The surface this nanobody covers is a mostly helical face of an anti-sigma factor antagonist from an unclassified Candidatus Omnitrophota bacterium. Nonpolar side chains fill its middle, with serines and a loop phenylalanine at one end and polar or charged groups around the rim.

Target sequence, possibly one domain of the protein: MKIQMTNQGDVSVVELEGELDFHSSPELRSRLGELASKQAPKILIDLKKVGYMDSSGIATFVEAFQKTKRYHGRLILADLTPAVRGIFEIAKLESIFEIATDQDEAMNRFAGKN

Starting nanobody: QVQLVESGGGLVQPRGSLRLSCAASGFTDIILLMSWYRQAPGKEREMVSTILIIIGEPNYSDSVKGRFTISRDNAKNTVYLHMNSLKPEDTAVYYCNAFGRRPLPWGQGTQVTVSS

This is the structural model for those sequences.
Amino acid sequence: MKIQMTNQGDVSVVELEGELDFHSSPELRSRLGELASKQAPKILIDLKKVGYMDSSGIATFVEAFQKTKRYHGRLILADLTPAVRGIFEIAKLESIFEIATDQDEAMNRFAGKN
Amino acid sequence: QVQLVESGGGLVQPRGSLRLSCAASGFTDIILLMSWYRQAPGKEREMVSTILIIIGEPNYSDSVKGRFTISRDNAKNTVYLHMNSLKPEDTAVYYCNAFGRRPLPWGQGTQVTVSS
Repeated sequence: MKIQMTNQGDVSVVELEGELDFHSSPELRSRLGELASKQAPKILIDLKKVGYMDSSGIATFVEAFQKTKRYHGRLILADLTPAVRGIFEIAKLESIFEIATDQDEAMNRFAGKN
Repeated sequence: QVQLVESGGGLVQPRGSLRLSCAASGFTDIILLMSWYRQAPGKEREMVSTILIIIGEPNYSDSVKGRFTISRDNAKNTVYLHMNSLKPEDTAVYYCNAFGRRPLPWGQGTQVTVSS
């Protein structure tokens, strides 16, 4: 699991690559926790290179989402692969998370364009 | 509002068993994800088991896989953690976390102590 973190303006961009499971989730949880502790106003998580995710990965995003909502920050998931999108649809997780098709759409939403 | 109440902890001998319960009390939305975490003194809270409610497939950390089983009772809006073959390393406060369309606060946890 690779985690690449950058900033584009006031947006914290988190790019993930590999499999998100119980082995890889602790590092991601720590990284997202640090962003939330600093009250990052806008968090973009790019899932373009994530081919597998289990419920531990989803729980990690849930925790980050809950923390972000407490300080009125915004967290957007982008670029879900077909495998990950399938899990989200069956589990009805799209009713919880804000999901964008790609980073450009996410950036537009952060800029107040929807 | 919705509260999560953990129960079922206690003092148990090694290789013993316990069943923890996590109940959502009060008015609730549909819960989509439930997780069990634990926190030993001086350590960070760690995830031990999760279940996507609609799918019904659980996942476990390597430290508990084969020994712990998560299950649910939809009629009672309750999730259980069945803990078998307990070890002193399992000593911790156990918390559940639940997530529906609205955030749910953490409960107070339930203490599990496995004597050495």

Numbering runs sequentially along each chain, not by an antibody scheme. All structures and changes in binding here are a model's predictions, not experimental observations.

At the outset, the binder's Leu33 (CDR1) and Phe99 (CDR3) cover the target around Val62, while its CDR2 runs from target Ser55 to Ala91. Each candidate adds substitutions to the best design so far, the template, and is compared with it.

The first candidate, T50S with F99H, ranks far lower. The binder's Thr50, in CDR2, hydrogen-bonds to target Ser55, and its Phe99 lies against target Val62, Phe65, Gln66 and Ile96. The model cannot place the variant reliably. Losing a methyl and putting a polar ring on a greasy patch could both contribute.

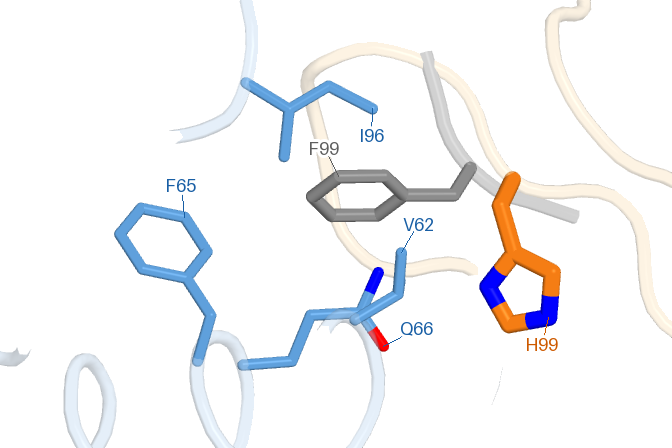
F99H beside target Val62, Phe65, Gln66 and Ile96, with the old side chain gray, the new one orange and target residues blue. Only one of the repeated predictions is pictured each time, with dashes for its possible hydrogen bonds; only those that persist from model to model count as bonds in the text.

Combining L33N, F99W and G100W also ranks far lower, again without a dependable pose. The binder's Leu33 had covered target Ile58, Ala59 and Val62, where an amide would find little to bond with. Two tryptophans may also crowd CDR3 near target Ile96.

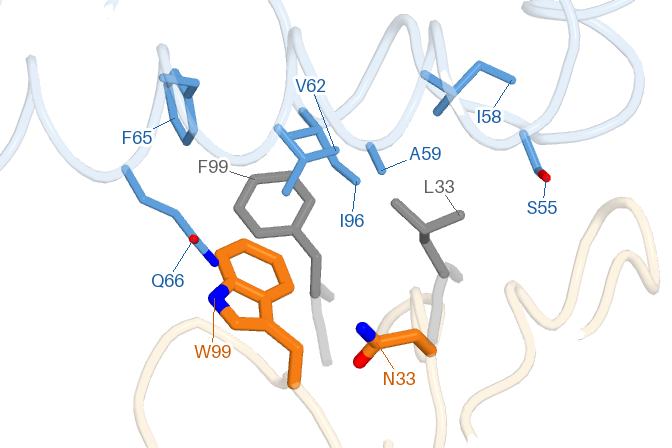
F99W and L33N, with target residues including Ile58, Val62, Phe65 and Ile96.

With I54L and P58K, both in CDR2, the design ranks higher and becomes the template. The binder's Leu54 touches target Ala91 and Lys92 just as isoleucine did. Its Lys58 grazes target Ser55, where proline made no lasting contact, while its Leu33 slips off Val62. These small changes do not explain the gain, though removing proline may relax the backbone.

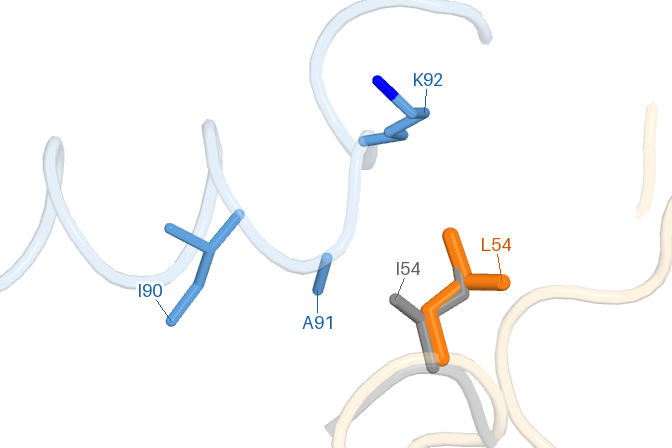
I54L next to target Ile90, Ala91 and Lys92.

Adding F99L and R102G in CDR3 makes binding more likely by the model, and both are carried forward. The binder's Leu99 keeps target Val62, Ile96 and Phe97 but gives up Phe65 and Leu93. Position 102 has no steady contact either way. Meanwhile, the binder's Pro103 settles against target Phe65 and Gln66, and its Leu33 regains Val62. A smaller side chain and a more pliable loop may together let the neighbors seat better.

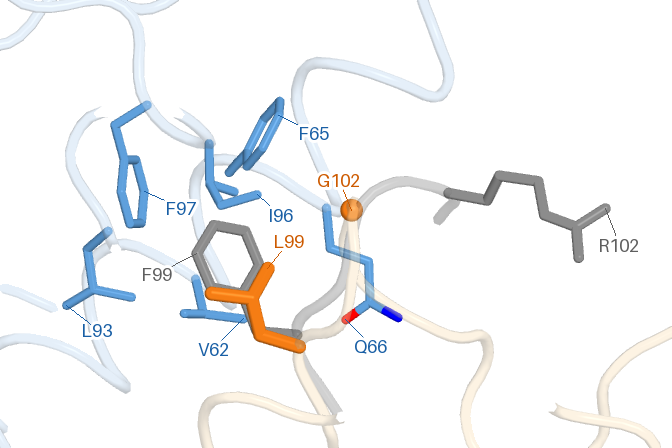
F99L and R102G, with target Val62, Phe65, Gln66, Leu93, Ile96 and Phe97.

T50N with P105Q falls far below this template. The binder's Asn50 preserves the hydrogen bond to target Ser55, while its Gln105, in CDR3, loses proline's light touch on Gln66. Although the binder's Leu104 gains contact with target Val62 and Gln66, its Leu33 leaves Ile58 and Val62, and its Pro103 leaves Phe65. The hydrogen bond apparently cannot make up for disturbed nonpolar packing.

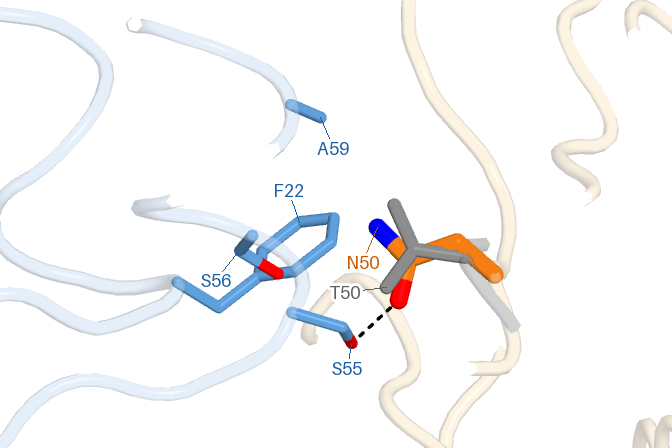
T50N among target Phe22, Ser55, Ser56 and Ala59.

The pair L99P and P105G ranks about level, so the template stays. The binder's Pro99 holds target Val62 and Ile96 but not Phe97, and its Gly105 still skims Gln66. The binder's Asn97 gains a hydrogen bond to target Gln66 as its Pro103 lets go of Phe65 and Gln66. Gains and losses seem to cancel, suggesting that a compact nonpolar residue can serve at 99.

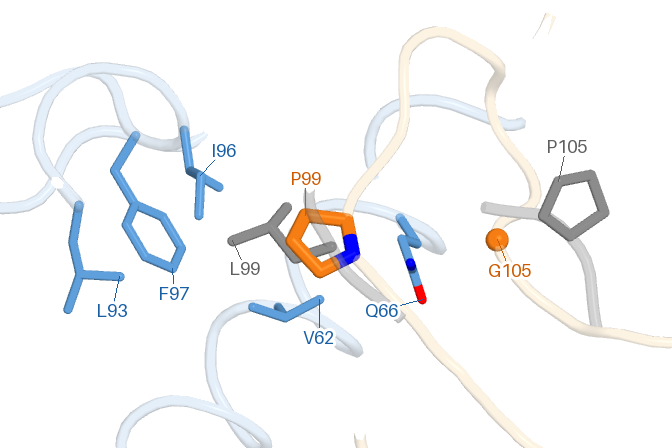
L99P and P105G, with target Val62, Gln66, Leu93, Ile96 and Phe97.

The model finds L54G, N59D and L104I together much less likely to bind. Glycine removes the binder's contact from position 54 to target Lys92, and its Ile104 loses a backbone hydrogen bond to Gln66. In CDR2, Asp59 still bonds to target Ser55 but brings a negative charge close to target Asp54. That repulsion is plausibly costly, though it cannot be separated from the other losses.

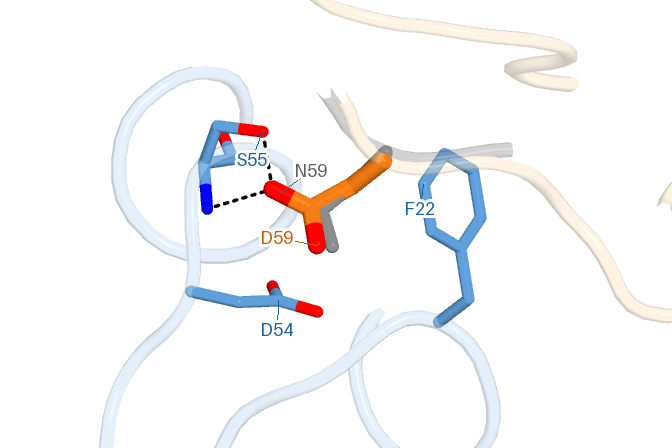
N59D near target Phe22, Asp54 and Ser55.

L33F with T50Q ranks far lower, and no trustworthy pose emerges. Both enlarge binder side chains that already meet the target, Leu33 at Ile58, Ala59 and Val62, and Thr50 at Ser55. The ring may be too bulky, or the amide poorly matched.

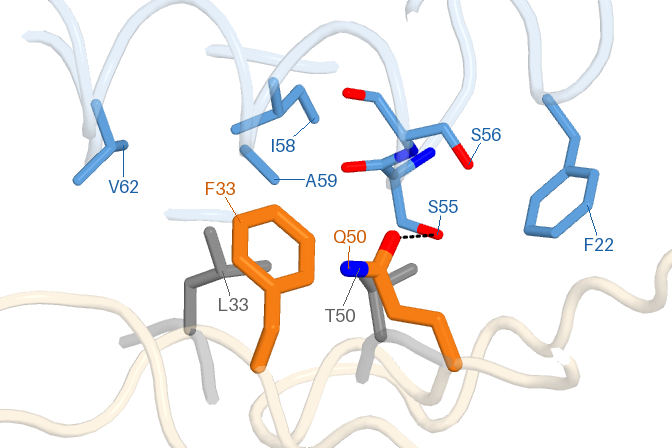
L33F and T50Q, with target residues including Ser55, Ile58, Ala59 and Val62.

Restoring two starting residues, K58P and L99F, sends the design far down the ranking. The binder's Phe99 reaches target Phe65 and Leu93 again, but its Pro58 has no steady contact. Hydrogen bonds also vanish from binder Tyr37 to target Glu63 and from binder Glu57 to the target's Ser55 backbone. Broader coverage by one side chain need not improve the whole interface.

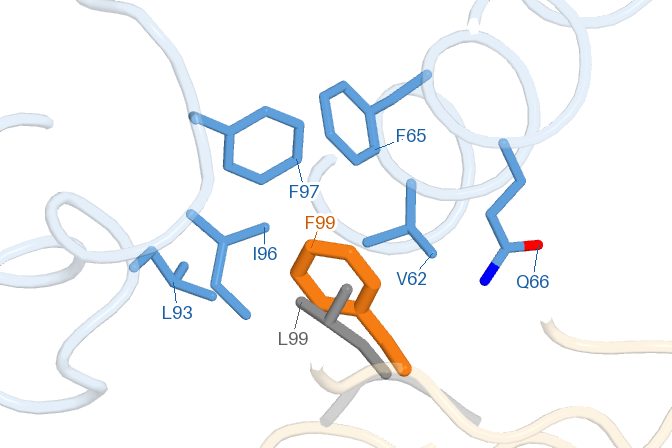
L99F among target Val62, Phe65, Gln66, Leu93, Ile96 and Phe97.

L32Y, S35W and I55F together rank far lower, leaving the binder's placement uncertain. In the template, CDR1's Leu32 rests on target Lys92, Leu93 and Ile96, its Ser35 just reaches Ala59, and CDR2's Ile55 meets Ile90. Tryptophan in place of a small serine facing the helix is a plausible source of crowding, but any of the aromatics could be responsible.

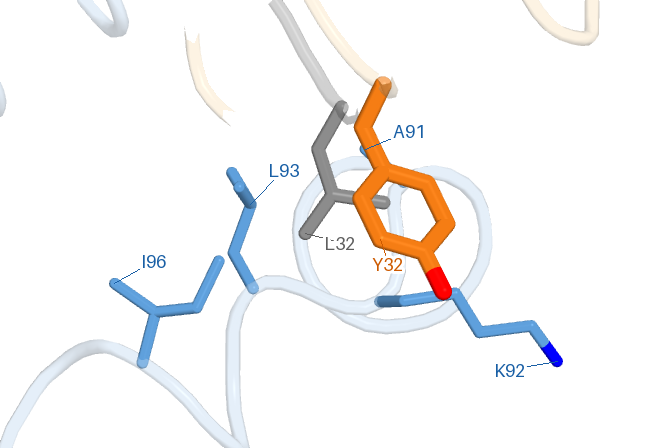
L32Y beside target Ala91, Lys92, Leu93 and Ile96.

A candidate carrying T50L, L52Q and R101M is much less likely to bind, according to the model, which offers no reliable pose. The changes remove the binder's Thr50 hydroxyl from target Ser55 and put a polar group where CDR2's Leu52 covered target Ile58. In CDR3, Arg101 only brushed target Ile96, so the CDR2 changes are the likelier suspects.

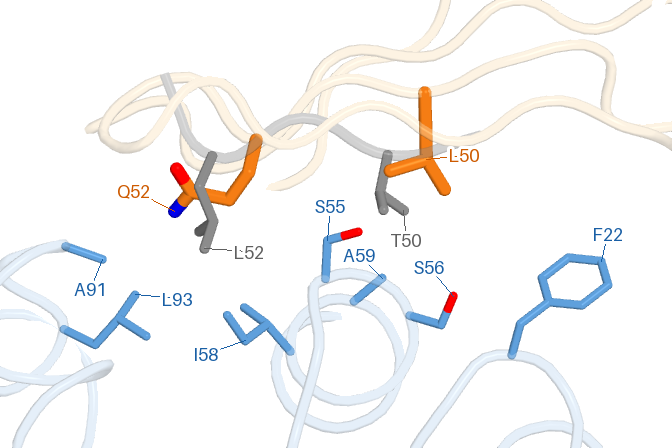
L52Q and T50L, with target residues including Ser55, Ile58, Ala91 and Leu93.

G100S with P105E ranks lower, though less drastically. The binder's Ser100 skims target Ile96 as glycine did, and its Glu105 loses touch with Gln66. As in the P105Q candidate, the binder's Leu104 moves onto target Val62 and Gln66 while its Leu33 leaves Ile58 and Val62. A long polar residue at 105 may encourage this trade, which the glycine variant did not show.

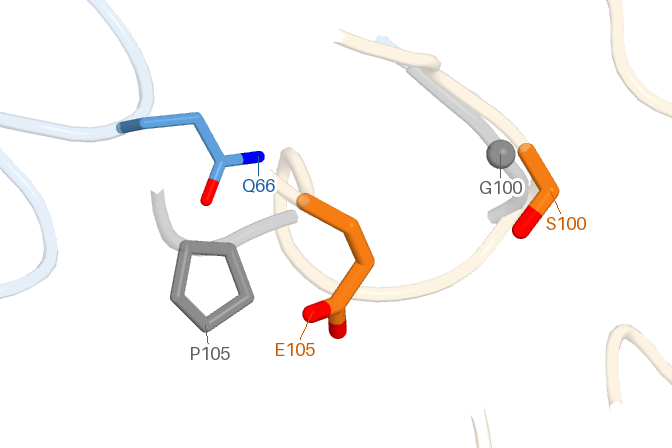
G100S and P105E, with target Gln66.

L99F, now paired with R101G, ranks far lower. The binder's Phe99 adds target Phe65 and Leu93, while position 101 stays marginal at Ile96. However, the binder's Pro103 leaves target Phe65, and both its Leu104 backbone and Trp106 lose hydrogen bonds to Gln66. The ring may displace the rest of CDR3, though the new glycine could also unsettle it.

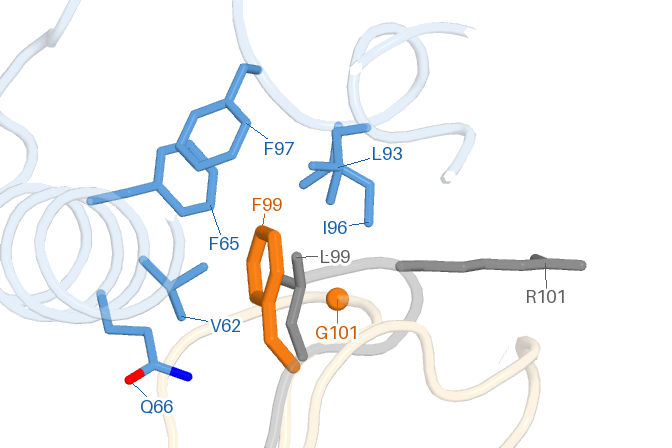
L99F and R101G, with target Val62, Phe65, Gln66, Leu93, Ile96 and Phe97.

Predicted binding becomes much less likely with I55L and N97L. The binder's Leu55 fails to keep isoleucine's contact with target Ile90, and its Leu97, in CDR3, loses asparagine's slight contact with Val62 and Gln66. The bond from binder Thr50 to target Ser55 goes too. Added hydrophobicity seems of little use when the side chains miss the surface.

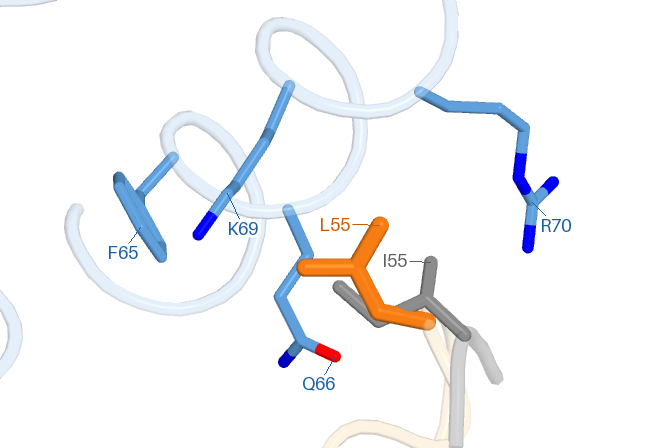
I55L, with the old binder laid onto the new pose and target Phe65, Gln66, Lys69 and Arg70 drawn.

The set L32P, P103R and L104G ranks far lower. The binder's Pro32 retains target Leu93 and Ile96 but loses Lys92. Its Arg103 abandons proline's contacts with target Phe65, Gln66 and Lys69, perhaps partly through repulsion from that lysine. Hydrogen bonds from binder positions 104 and 106 to target Gln66 disappear, and a new one from binder Asn97 does not appear to compensate.

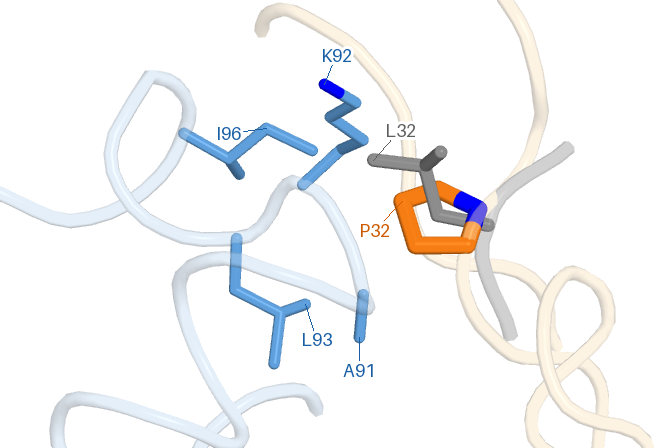
L32P next to target Ala91, Lys92, Leu93 and Ile96.

T50V with L52V also lands far below the template. The binder's Val50 touches target Phe22 and Ser55 but has no hydroxyl to bond with, and its shorter Val52 no longer reaches Ile58. The binder's Asn59 switches its hydrogen bond from target Ser55 to Asp54. CDR2 seems to lose its polar hold without gaining enough nonpolar reach.

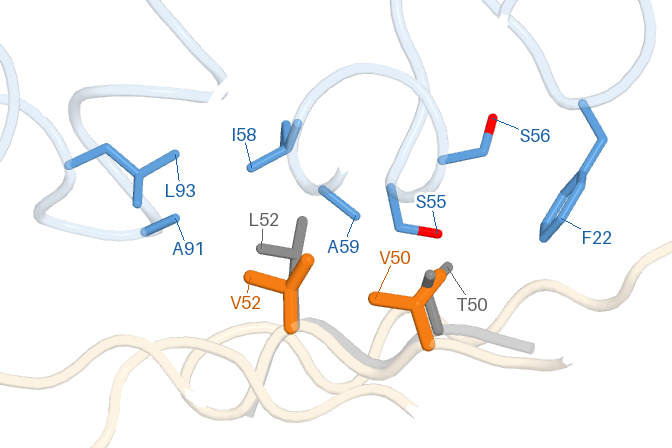
T50V and L52V, with target residues including Phe22, Ser55 and Ile58.

L32Y, T50M and N59H together rank higher and become the template, with a shifted pose. The binder's Met50 gives up the hydrogen bond but stretches across target Ser55, Ile58, Ala59 and Val62. Its His59 leaves target Phe22 and Asp54, lies along Ser55, Ser56 and Ala59, and bonds to Ser56. Its Tyr32 keeps target Lys92, exchanging Leu93 and Ile96 for Ser95.

The binder's Leu33 moves from target Ile58 and Ala59 to Ile96, and its framework Met47 gains Val62 and a backbone hydrogen bond to Glu63. Methionine's long, flexible, nonpolar chain may fit where the other replacements at 50 did not, but the credit belongs to the set. Tyr32, after all, also appeared in a candidate that ranked far lower.

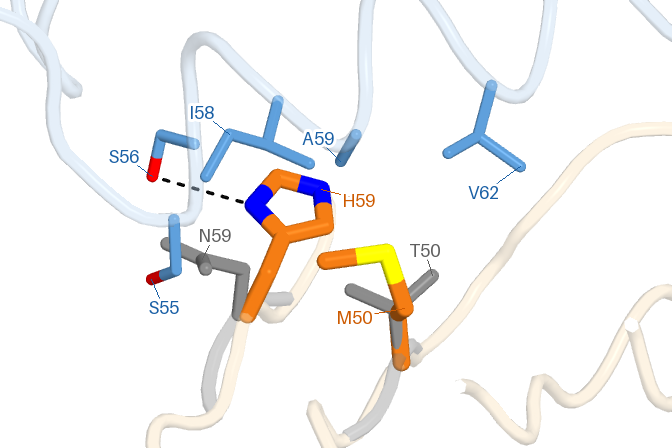
T50M and N59H, with the old binder laid onto the new pose, beside target Ser55, Ser56, Ile58, Ala59 and Val62.

On this template, H59T with N97S ranks far lower and yields no convincing pose. The binder's His59 had bonded to target Ser56, and its Asn97 to Gln66. Both replacements can form hydrogen bonds but may be too short to reach those partners.

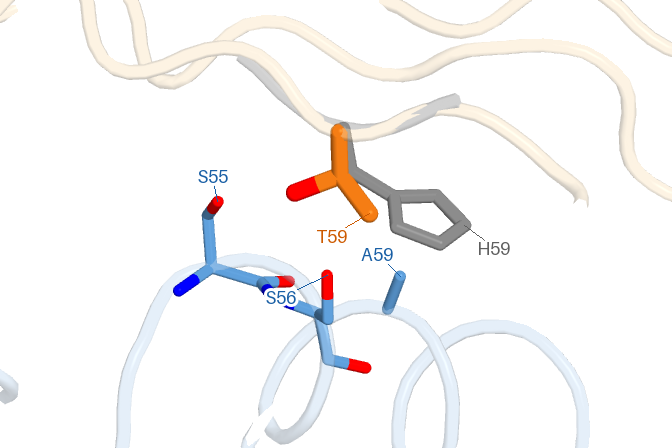
H59T, with the variant laid onto the earlier design's pose, near target Ser55, Ser56 and Ala59.

The best design overall carries L32Y, T50M, I54L, P58K, N59H, F99L and R102G. It ranks far above the start, with a confidently predicted interface.

Final nanobody: QVQLVESGGGLVQPRGSLRLSCAASGFTDIIYLMSWYRQAPGKEREMVSMILILIGEKHYSDSVKGRFTISRDNAKNTVYLHMNSLKPEDTAVYYCNALGRGPLPWGQGTQVTVSS

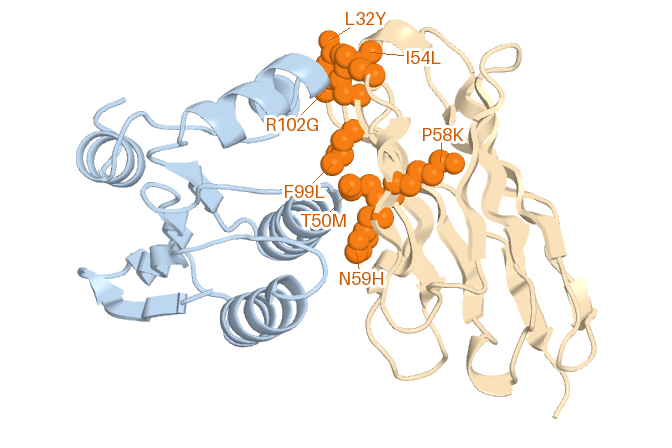
The whole final complex, with the target pale blue, the binder pale orange and side chains that differ from the start as orange spheres.

For this target, the predictions favor aliphatic side chains over the patch formed by Ile58, Ala59, Val62, Phe65 and Ile96. In the binder, that means methionine at 47 and 50 and leucine at 33, 52 and 99. At the edge, the binder's Leu54 and Tyr32 meet target Lys92, and its Ile55 meets Ile90. Polar groups fare best where they reach a partner: binder His59 to target Ser56, Asn97 to Gln66, and the backbones of Lys58 and Met47 to Ser55 and Glu63.

The predictions argue against polar or bulky aromatic residues at binder positions 33 and 99, negative charge beside target Asp54, and shortening side chains that reach the surface. Since every candidate changes several residues, these preferences are inferred from combinations, and those at 32, 50 and 59 are best taken together.